Scientist: How does a minibinder grip a surface where a row of charged lysines lies beside nonpolar and aromatic side chains? The target is a RelE/StbE family mRNA interferase toxin from the Parcubacteria group.

Target sequence: MHILYHKDFKKDYKKAPKKVREQFKERRTLFEQDRAHPLLEDHPLKQNWQGTRSFNINCDWRVVYRLLAEGVVEIVAMGTHHQLYGK

Starting binder: QMTLEELIKELLKLANEVVNAKTKEERYEALYKLDNFELYMDEPFPIEEILEALKEAGYPVEKKIVDGEDELVIPMPNSGGKLILAEYYVEIQQ

Predicted complex (target, then binder):
């Protein structure tokens, strides 16, 4: 699996707390090995995020990604549930 | 412990691999290498220092503002591409 990163994600990532960046790296490894792992809660998104999917970094922070091709994923955003979905 | 010159050289090397890719698979592999290098750096890029260093070296560099971000536009000779360098991201423009 090849994971690519959109510039919006790169900005989100570098502005995130260091602990969250480390947790992202751990969850990225898990995602590469087993997308169905329960901790990820991998699922499609709707409405403003139509055509994308999400997985968890921790209890609050999320990754938004899309499938570009077989074995190729692009992560497009990272943020808290509030930052990504509002309120 | 990487110097600014070494950083720019490595970024340009990886960026040229992206521009010179001949298949989608080669391009995805080259982008994967560049993105992984960028994330391992884990620090914001020192844009003003890089700009000054490139200007002092006589390297063609242009600074633009895109969506509120300062972007350095660095031509890649012999490939027709450009390396876009901002505080928080790197991109290839072709």
């Amino acid at each position: 699996m090849h994971i690519l990163y959109h510039k919006d994600f790169k900005k989100d990532y570098k502005k995130a707390p260091k602990k969250v960046r480390e947790q992202f790296k751990e969850r990225r490894t898990l995602f590469e090995q087993d997308r169905a792992h329960p901790l990820l809660e991998d699922h499609p998104l709707k409405q403003n995020w139509q055509g994308t999917r999400s997985f968890n970094i921790n209890c609050d922070w999320r990754v938004v990604y899309r499938l570009l091709a077989e074995g190729v994923v692009e992560i497009v955003a990272m943020g808290t549930h509030h930052q990504l979905y509002g309120k | 412990q990487m110097t600014l010159e070494e950083l720019i050289k490595e970024l340009l090397k990886l960026a040229n691999e992206v521009v010179n890719a001949k298949t989608k698979e080669e391009r995805y592999e080259a982008l994967y290498k560049l993105d992984n290098f960028e994330l391992y750096m884990d620090e914001p890029f020192p844009i003003e220092e890089i700009l000054e260093a490139l200007k002092e070296a006589g390297y063609p560099v242009e600074k633009k503002i895109v969506d509120g971000e300062d972007e350095l536009v660095i031509p890649m000779p012999n490939s027709g591409g450009k390396l876009i360098l901002a505080e928080y991201y790197v991109e290839i423009q072709q």

Colleague: It starts by laying helix 2 against the target's H2, L4, Y5, K10 and Y13, while its C-terminal segment meets target K7, K10, K11, K14 and K15. Every structure and outcome here is a computed prediction, not a measurement.

Scientist: What does the swap E91Y do in the binder's strand 4?

Colleague: Predicted binding is unchanged, so E91 stays. Glutamate and tyrosine both rest against target K7, which suggests that this contact doesn't depend on a negative charge.

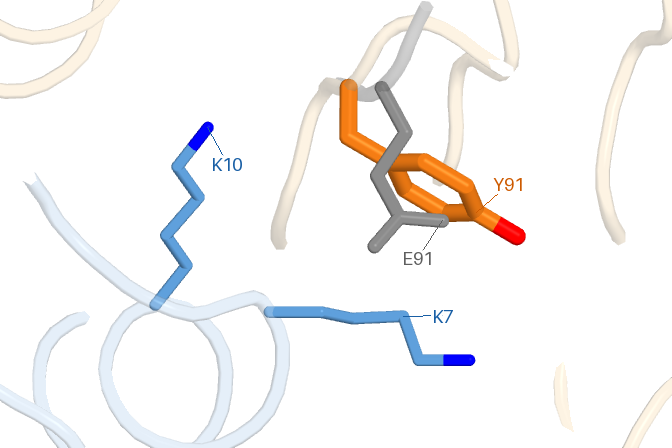
E91Y beside target K7 and K10, with the old side chain gray, the new one orange and target residues blue. Here and below, any dashes link polar atoms that lie close in one sampled model; the text follows the consensus of the predictions, so the two can differ.

Scientist: And P60K, in a binder loop?

Colleague: It comes out ahead in the prediction and becomes the parent, the design that the next swap builds on. Neither proline nor lysine touches the target consistently, so the contacts don't explain the gain.

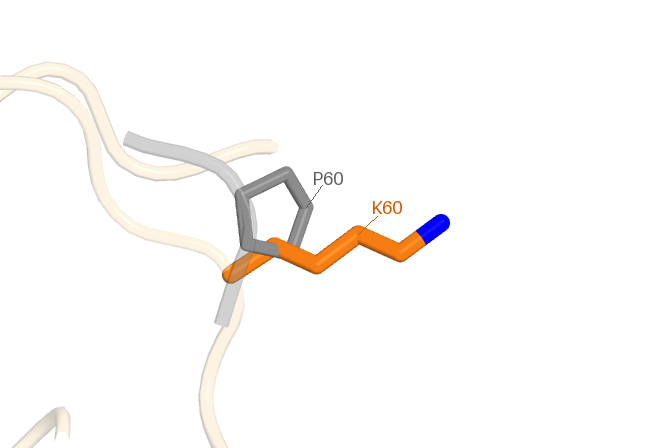
P60K, with no target residue near enough to draw.

Scientist: What about L39M, on helix 2?

Colleague: Predicted binding is improved, and the swap is kept. Both side chains nestle against target Y5, F9 and Y13. Methionine is unbranched and more flexible, so it may fit these rings more comfortably, with a polarizable sulfur that suits aromatic neighbors.

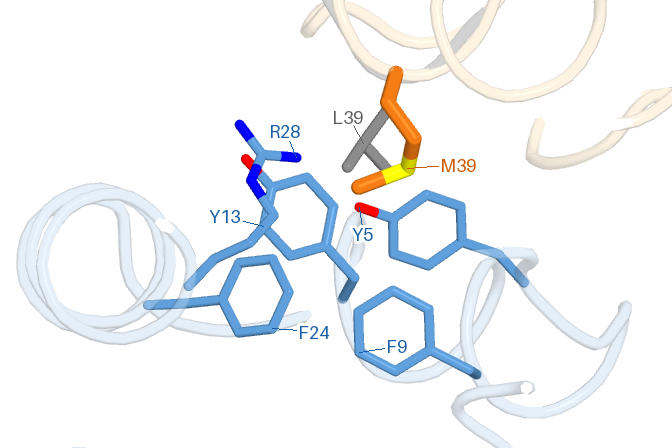
L39M with target Y5, F9, Y13, F24 and R28.

Scientist: Suppose the same position takes a charge, with M39D?

Colleague: That falls far behind the parent in the prediction. Aspartate gives up the aromatic cluster, probably because a short, charged group is better off in water. Binder Y28, D35 and E38 also lose packing, despite new contacts such as a hydrogen bond from binder Y40 to target K10.

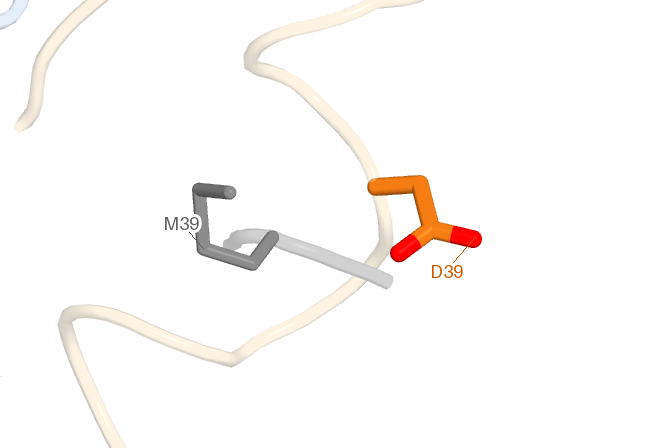
M39D, with the old binder laid onto the new pose and no target residue near enough to draw.

Scientist: How does M39F fare?

Colleague: It is inferior by the score, so methionine stays. Phenylalanine still reaches target Y5, F9 and Y13. With the same partners, the difference may lie in how well a rigid ring fits among them.

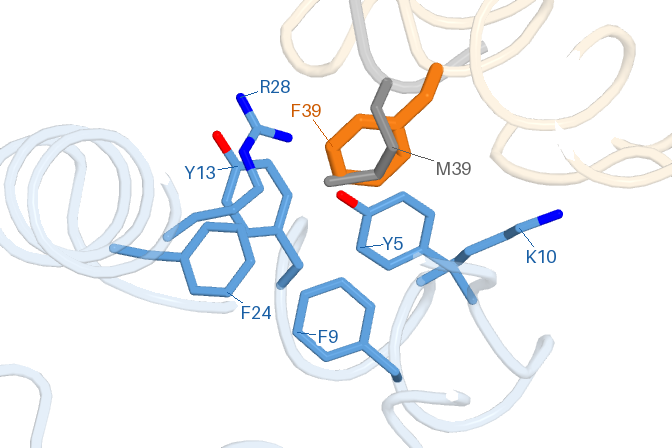
M39F with target Y5, F9, K10, Y13, F24 and R28.

Scientist: What happens with Y89H, in strand 4?

Colleague: Predicted binding is greatly reduced. Tyrosine lies against target K7, K10 and K11, whereas histidine misses K11, and neighboring binder Y88 lets go of K11 and K15. A new hydrogen bond to K10 and salt bridges from binder E69 and E71 don't compensate. The larger ring seems to support the lysines' hydrocarbon stems better.

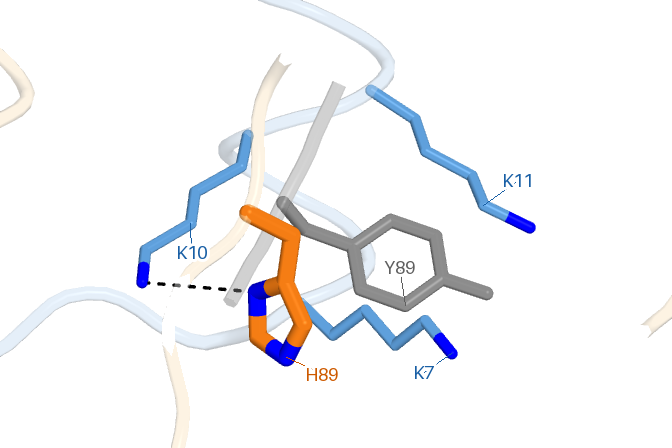
Y89H with target K7, K10 and K11.

Scientist: And shortening an acid on helix 2, with E38D?

Colleague: This step is superior by the score and gives the new parent. Aspartate keeps glutamate's packing and salt bridge with target K10, and adds a salt bridge and a backbone hydrogen bond with K14. Binder E69 and E71 pair with target K15 and K7, although binder D42 loses target Y13 and R21. The shorter acid may seat the binder better along the lysines.

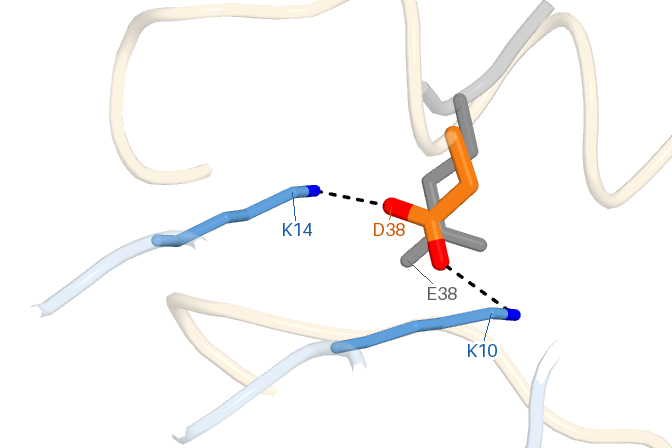
E38D with target K10 and K14.

Scientist: Where does D38M leave things?

Colleague: Far behind in the prediction. The backbone hydrogen bond to target K14 survives, and binder M41 adds another, but the salt bridges to K10 and K14 go, as does the packing on K10. That points to a need for negative charge here.

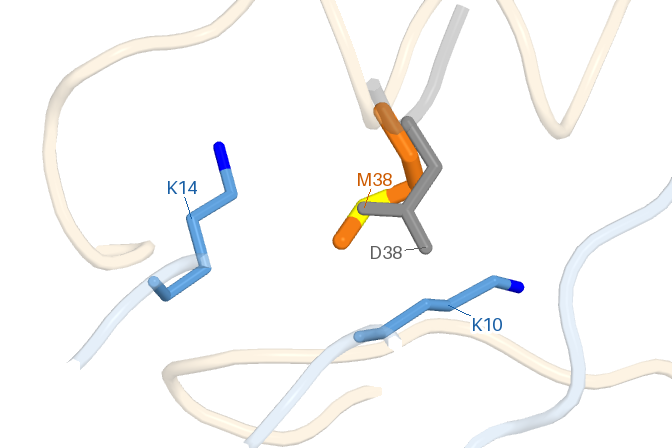
D38M with target K10 and K14.

Scientist: What of Y88I, in the loop before strand 4?

Colleague: Predicted binding is sharply reduced. Tyrosine spans target K11, K14 and K15, while isoleucine makes only a backbone hydrogen bond to K10. Binder Y89 and V90 lose their hold on K10 as well. A compact, branched side chain apparently can't replace a broad aromatic face against lysines.

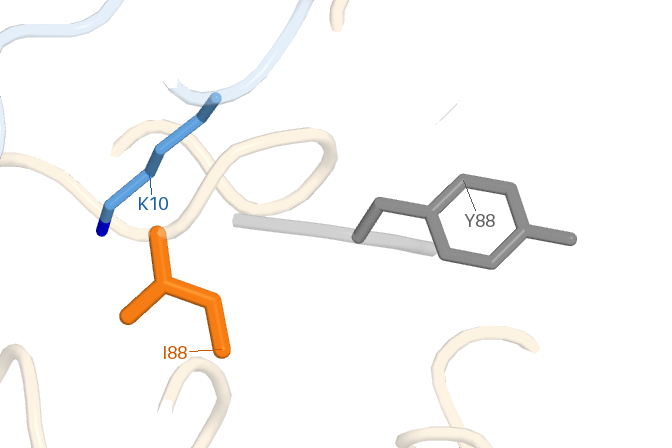
Y88I with target K10, the old binder laid onto the new pose.

Scientist: How about M41H, in the loop after helix 2?

Colleague: It finishes about level in the prediction, and the parent stands. Either residue only grazes target K14, so there is probably little to gain or lose.

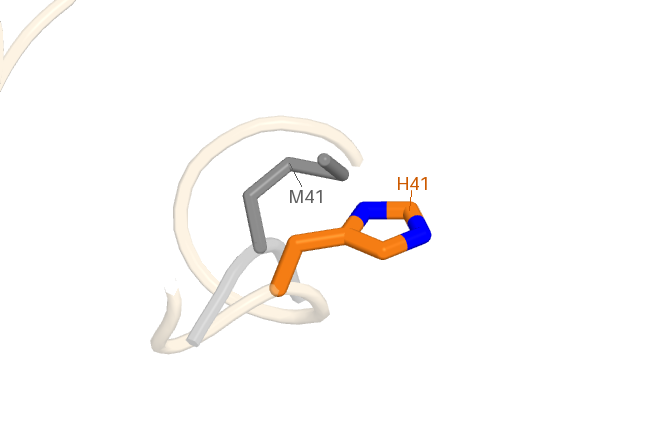
M41H, with no target residue near enough to draw.

Scientist: What does D38P do?

Colleague: It is far inferior by the score. Proline holds none of aspartate's contacts with target K10 and K14. Binder Y28 and E29 also leave their partners, while binder M39 and Y40 meet target R28. Besides removing the charge, proline may distort the helix.

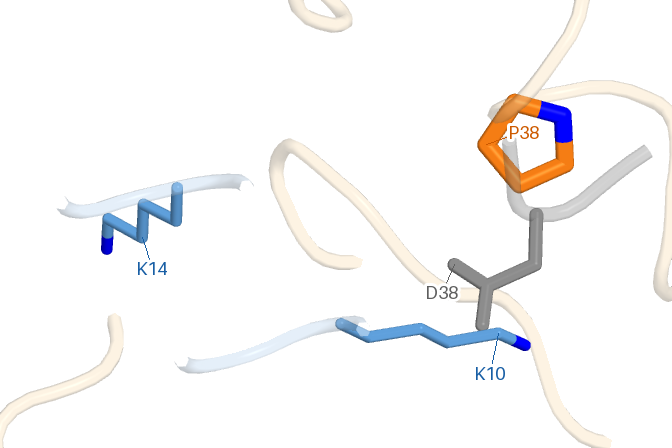
D38P with target K10 and K14.

Scientist: And M39F, now that the parent carries D38?

Colleague: Predicted binding is reduced again, this time by a wide margin. Phenylalanine makes no lasting contact with target Y5, F9 or Y13, and binder D38 loses its backbone hydrogen bond to K14. The arrangement around D38 may leave less room for a ring, so a swap's cost can depend on its neighbors.

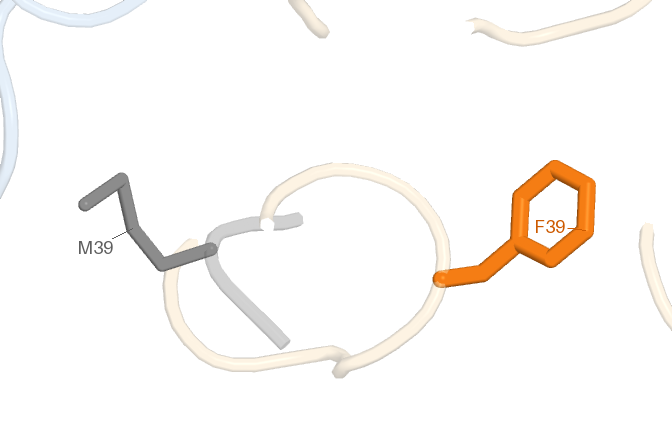
M39F, with the old binder laid onto the new pose and no target residue near enough to draw.

Scientist: What about L31F, earlier in helix 2?

Colleague: It comes out well behind in the prediction. Leucine sits against target L4, which phenylalanine only brushes, and the salt bridges from binder E69 and E71 disappear. The added bulk seems to disturb the fit.

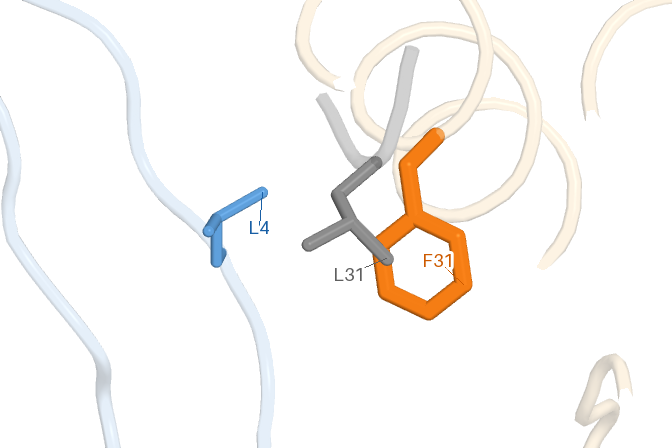
L31F with target L4.

Scientist: How does M39V compare?

Colleague: By the score it is much inferior. Methionine's contacts with the target's aromatic cluster vanish and the binder shifts position. Valine is probably too short, and its beta branch suits a helix poorly, so being hydrophobic doesn't appear to be enough.

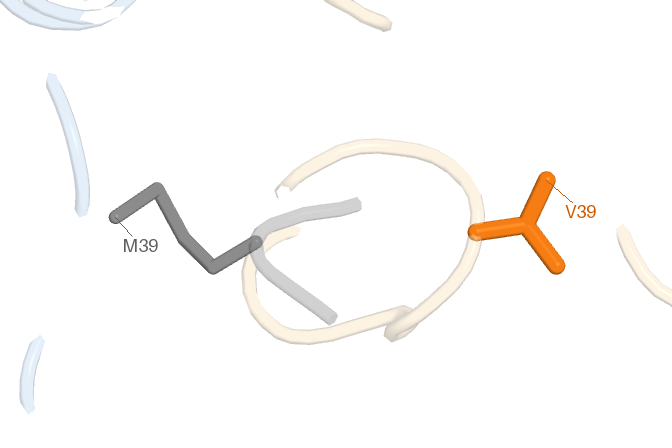
M39V, with the old binder laid onto the new pose and no target residue near enough to draw.

Scientist: And L31W?

Colleague: Predicted binding is strongly reduced. Like phenylalanine, tryptophan hardly reaches target L4. Binder N36 gains a hydrogen bond to target I3's backbone, but binder E29, E71 and V90 lose their polar links. Both results suggest a leucine-sized space.

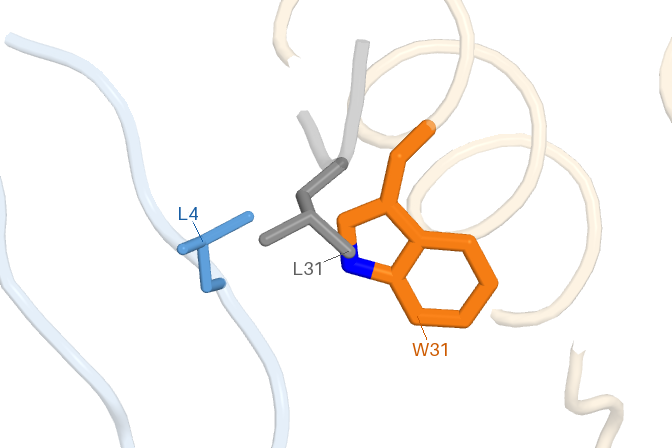
L31W with target L4.

Scientist: What comes of V90W, in strand 4?

Colleague: It trails far behind in the prediction. The backbone hydrogen bond to target K10 remains, but binder D38 loses its grip on K10 and its backbone bond to K14. Binder D42 regains target Y13 and R21 without making up the loss. The large ring may unsettle D38 indirectly.

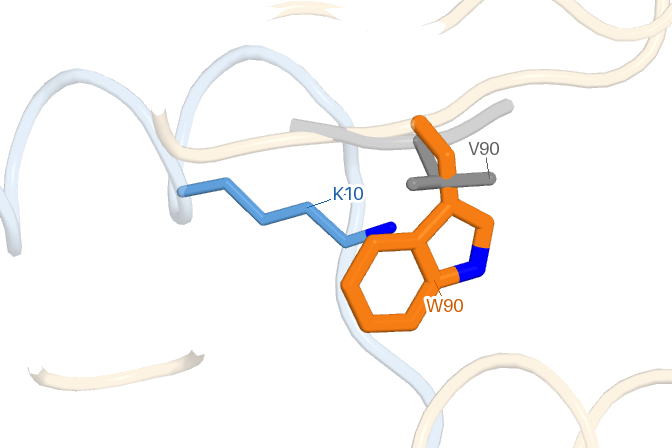
V90W with target K10.

Scientist: What about D35M, on helix 2?

Colleague: That step is greatly inferior by the score. Aspartate lies against target Y5, hydrogen-bonds to its backbone and forms a salt bridge with K10. Methionine touches L4 and Y5 but makes neither polar link, and binder D38 and V90 lose contacts too. Extra nonpolar contact seems a poor trade for that anchor.

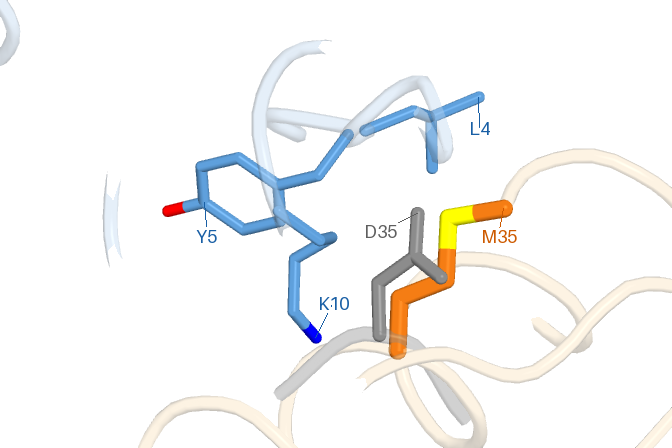
D35M with target L4, Y5 and K10.

Scientist: Which design is best overall?

Colleague: The one carrying E38D/L39M/P60K. Its predicted binding is greatly improved over the start, and its interface is modelled with confidence.

Final binder: QMTLEELIKELLKLANEVVNAKTKEERYEALYKLDNFDMYMDEPFPIEEILEALKEAGYKVEKKIVDGEDELVIPMPNSGGKLILAEYYVEIQQ

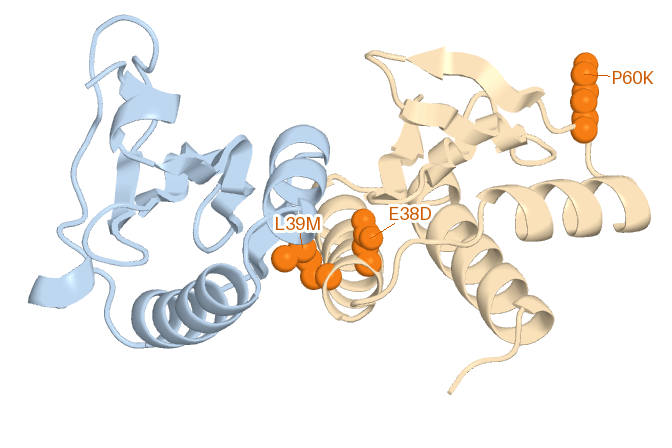
The whole final complex, target pale blue and binder pale orange, with side chains that differ from the start as orange spheres.

Scientist: So what does this target want from a binder?

Colleague: The predictions favor a flexible, nonpolar methionine at binder position 39 against target Y5, F9 and Y13, and leucine at 31 against L4. For the target's lysines, they favor aspartates at binder 35 and 38 to pair with the charges, tyrosines at 88 and 89 to lie along the stems, and valine over tryptophan at 90.

Binder Y28, E29, Y32, E69 and E71 complete the modelled interface, though no swap tests them. Lysine at 60 is favored for unclear reasons, and 41 and 91 tolerate the swaps tried. The predictions argue against removing the acid at 35 or 38, shrinking either tyrosine at 88 or 89, putting bulky rings at 31, 39 or 90, and using a short or charged side chain at 39.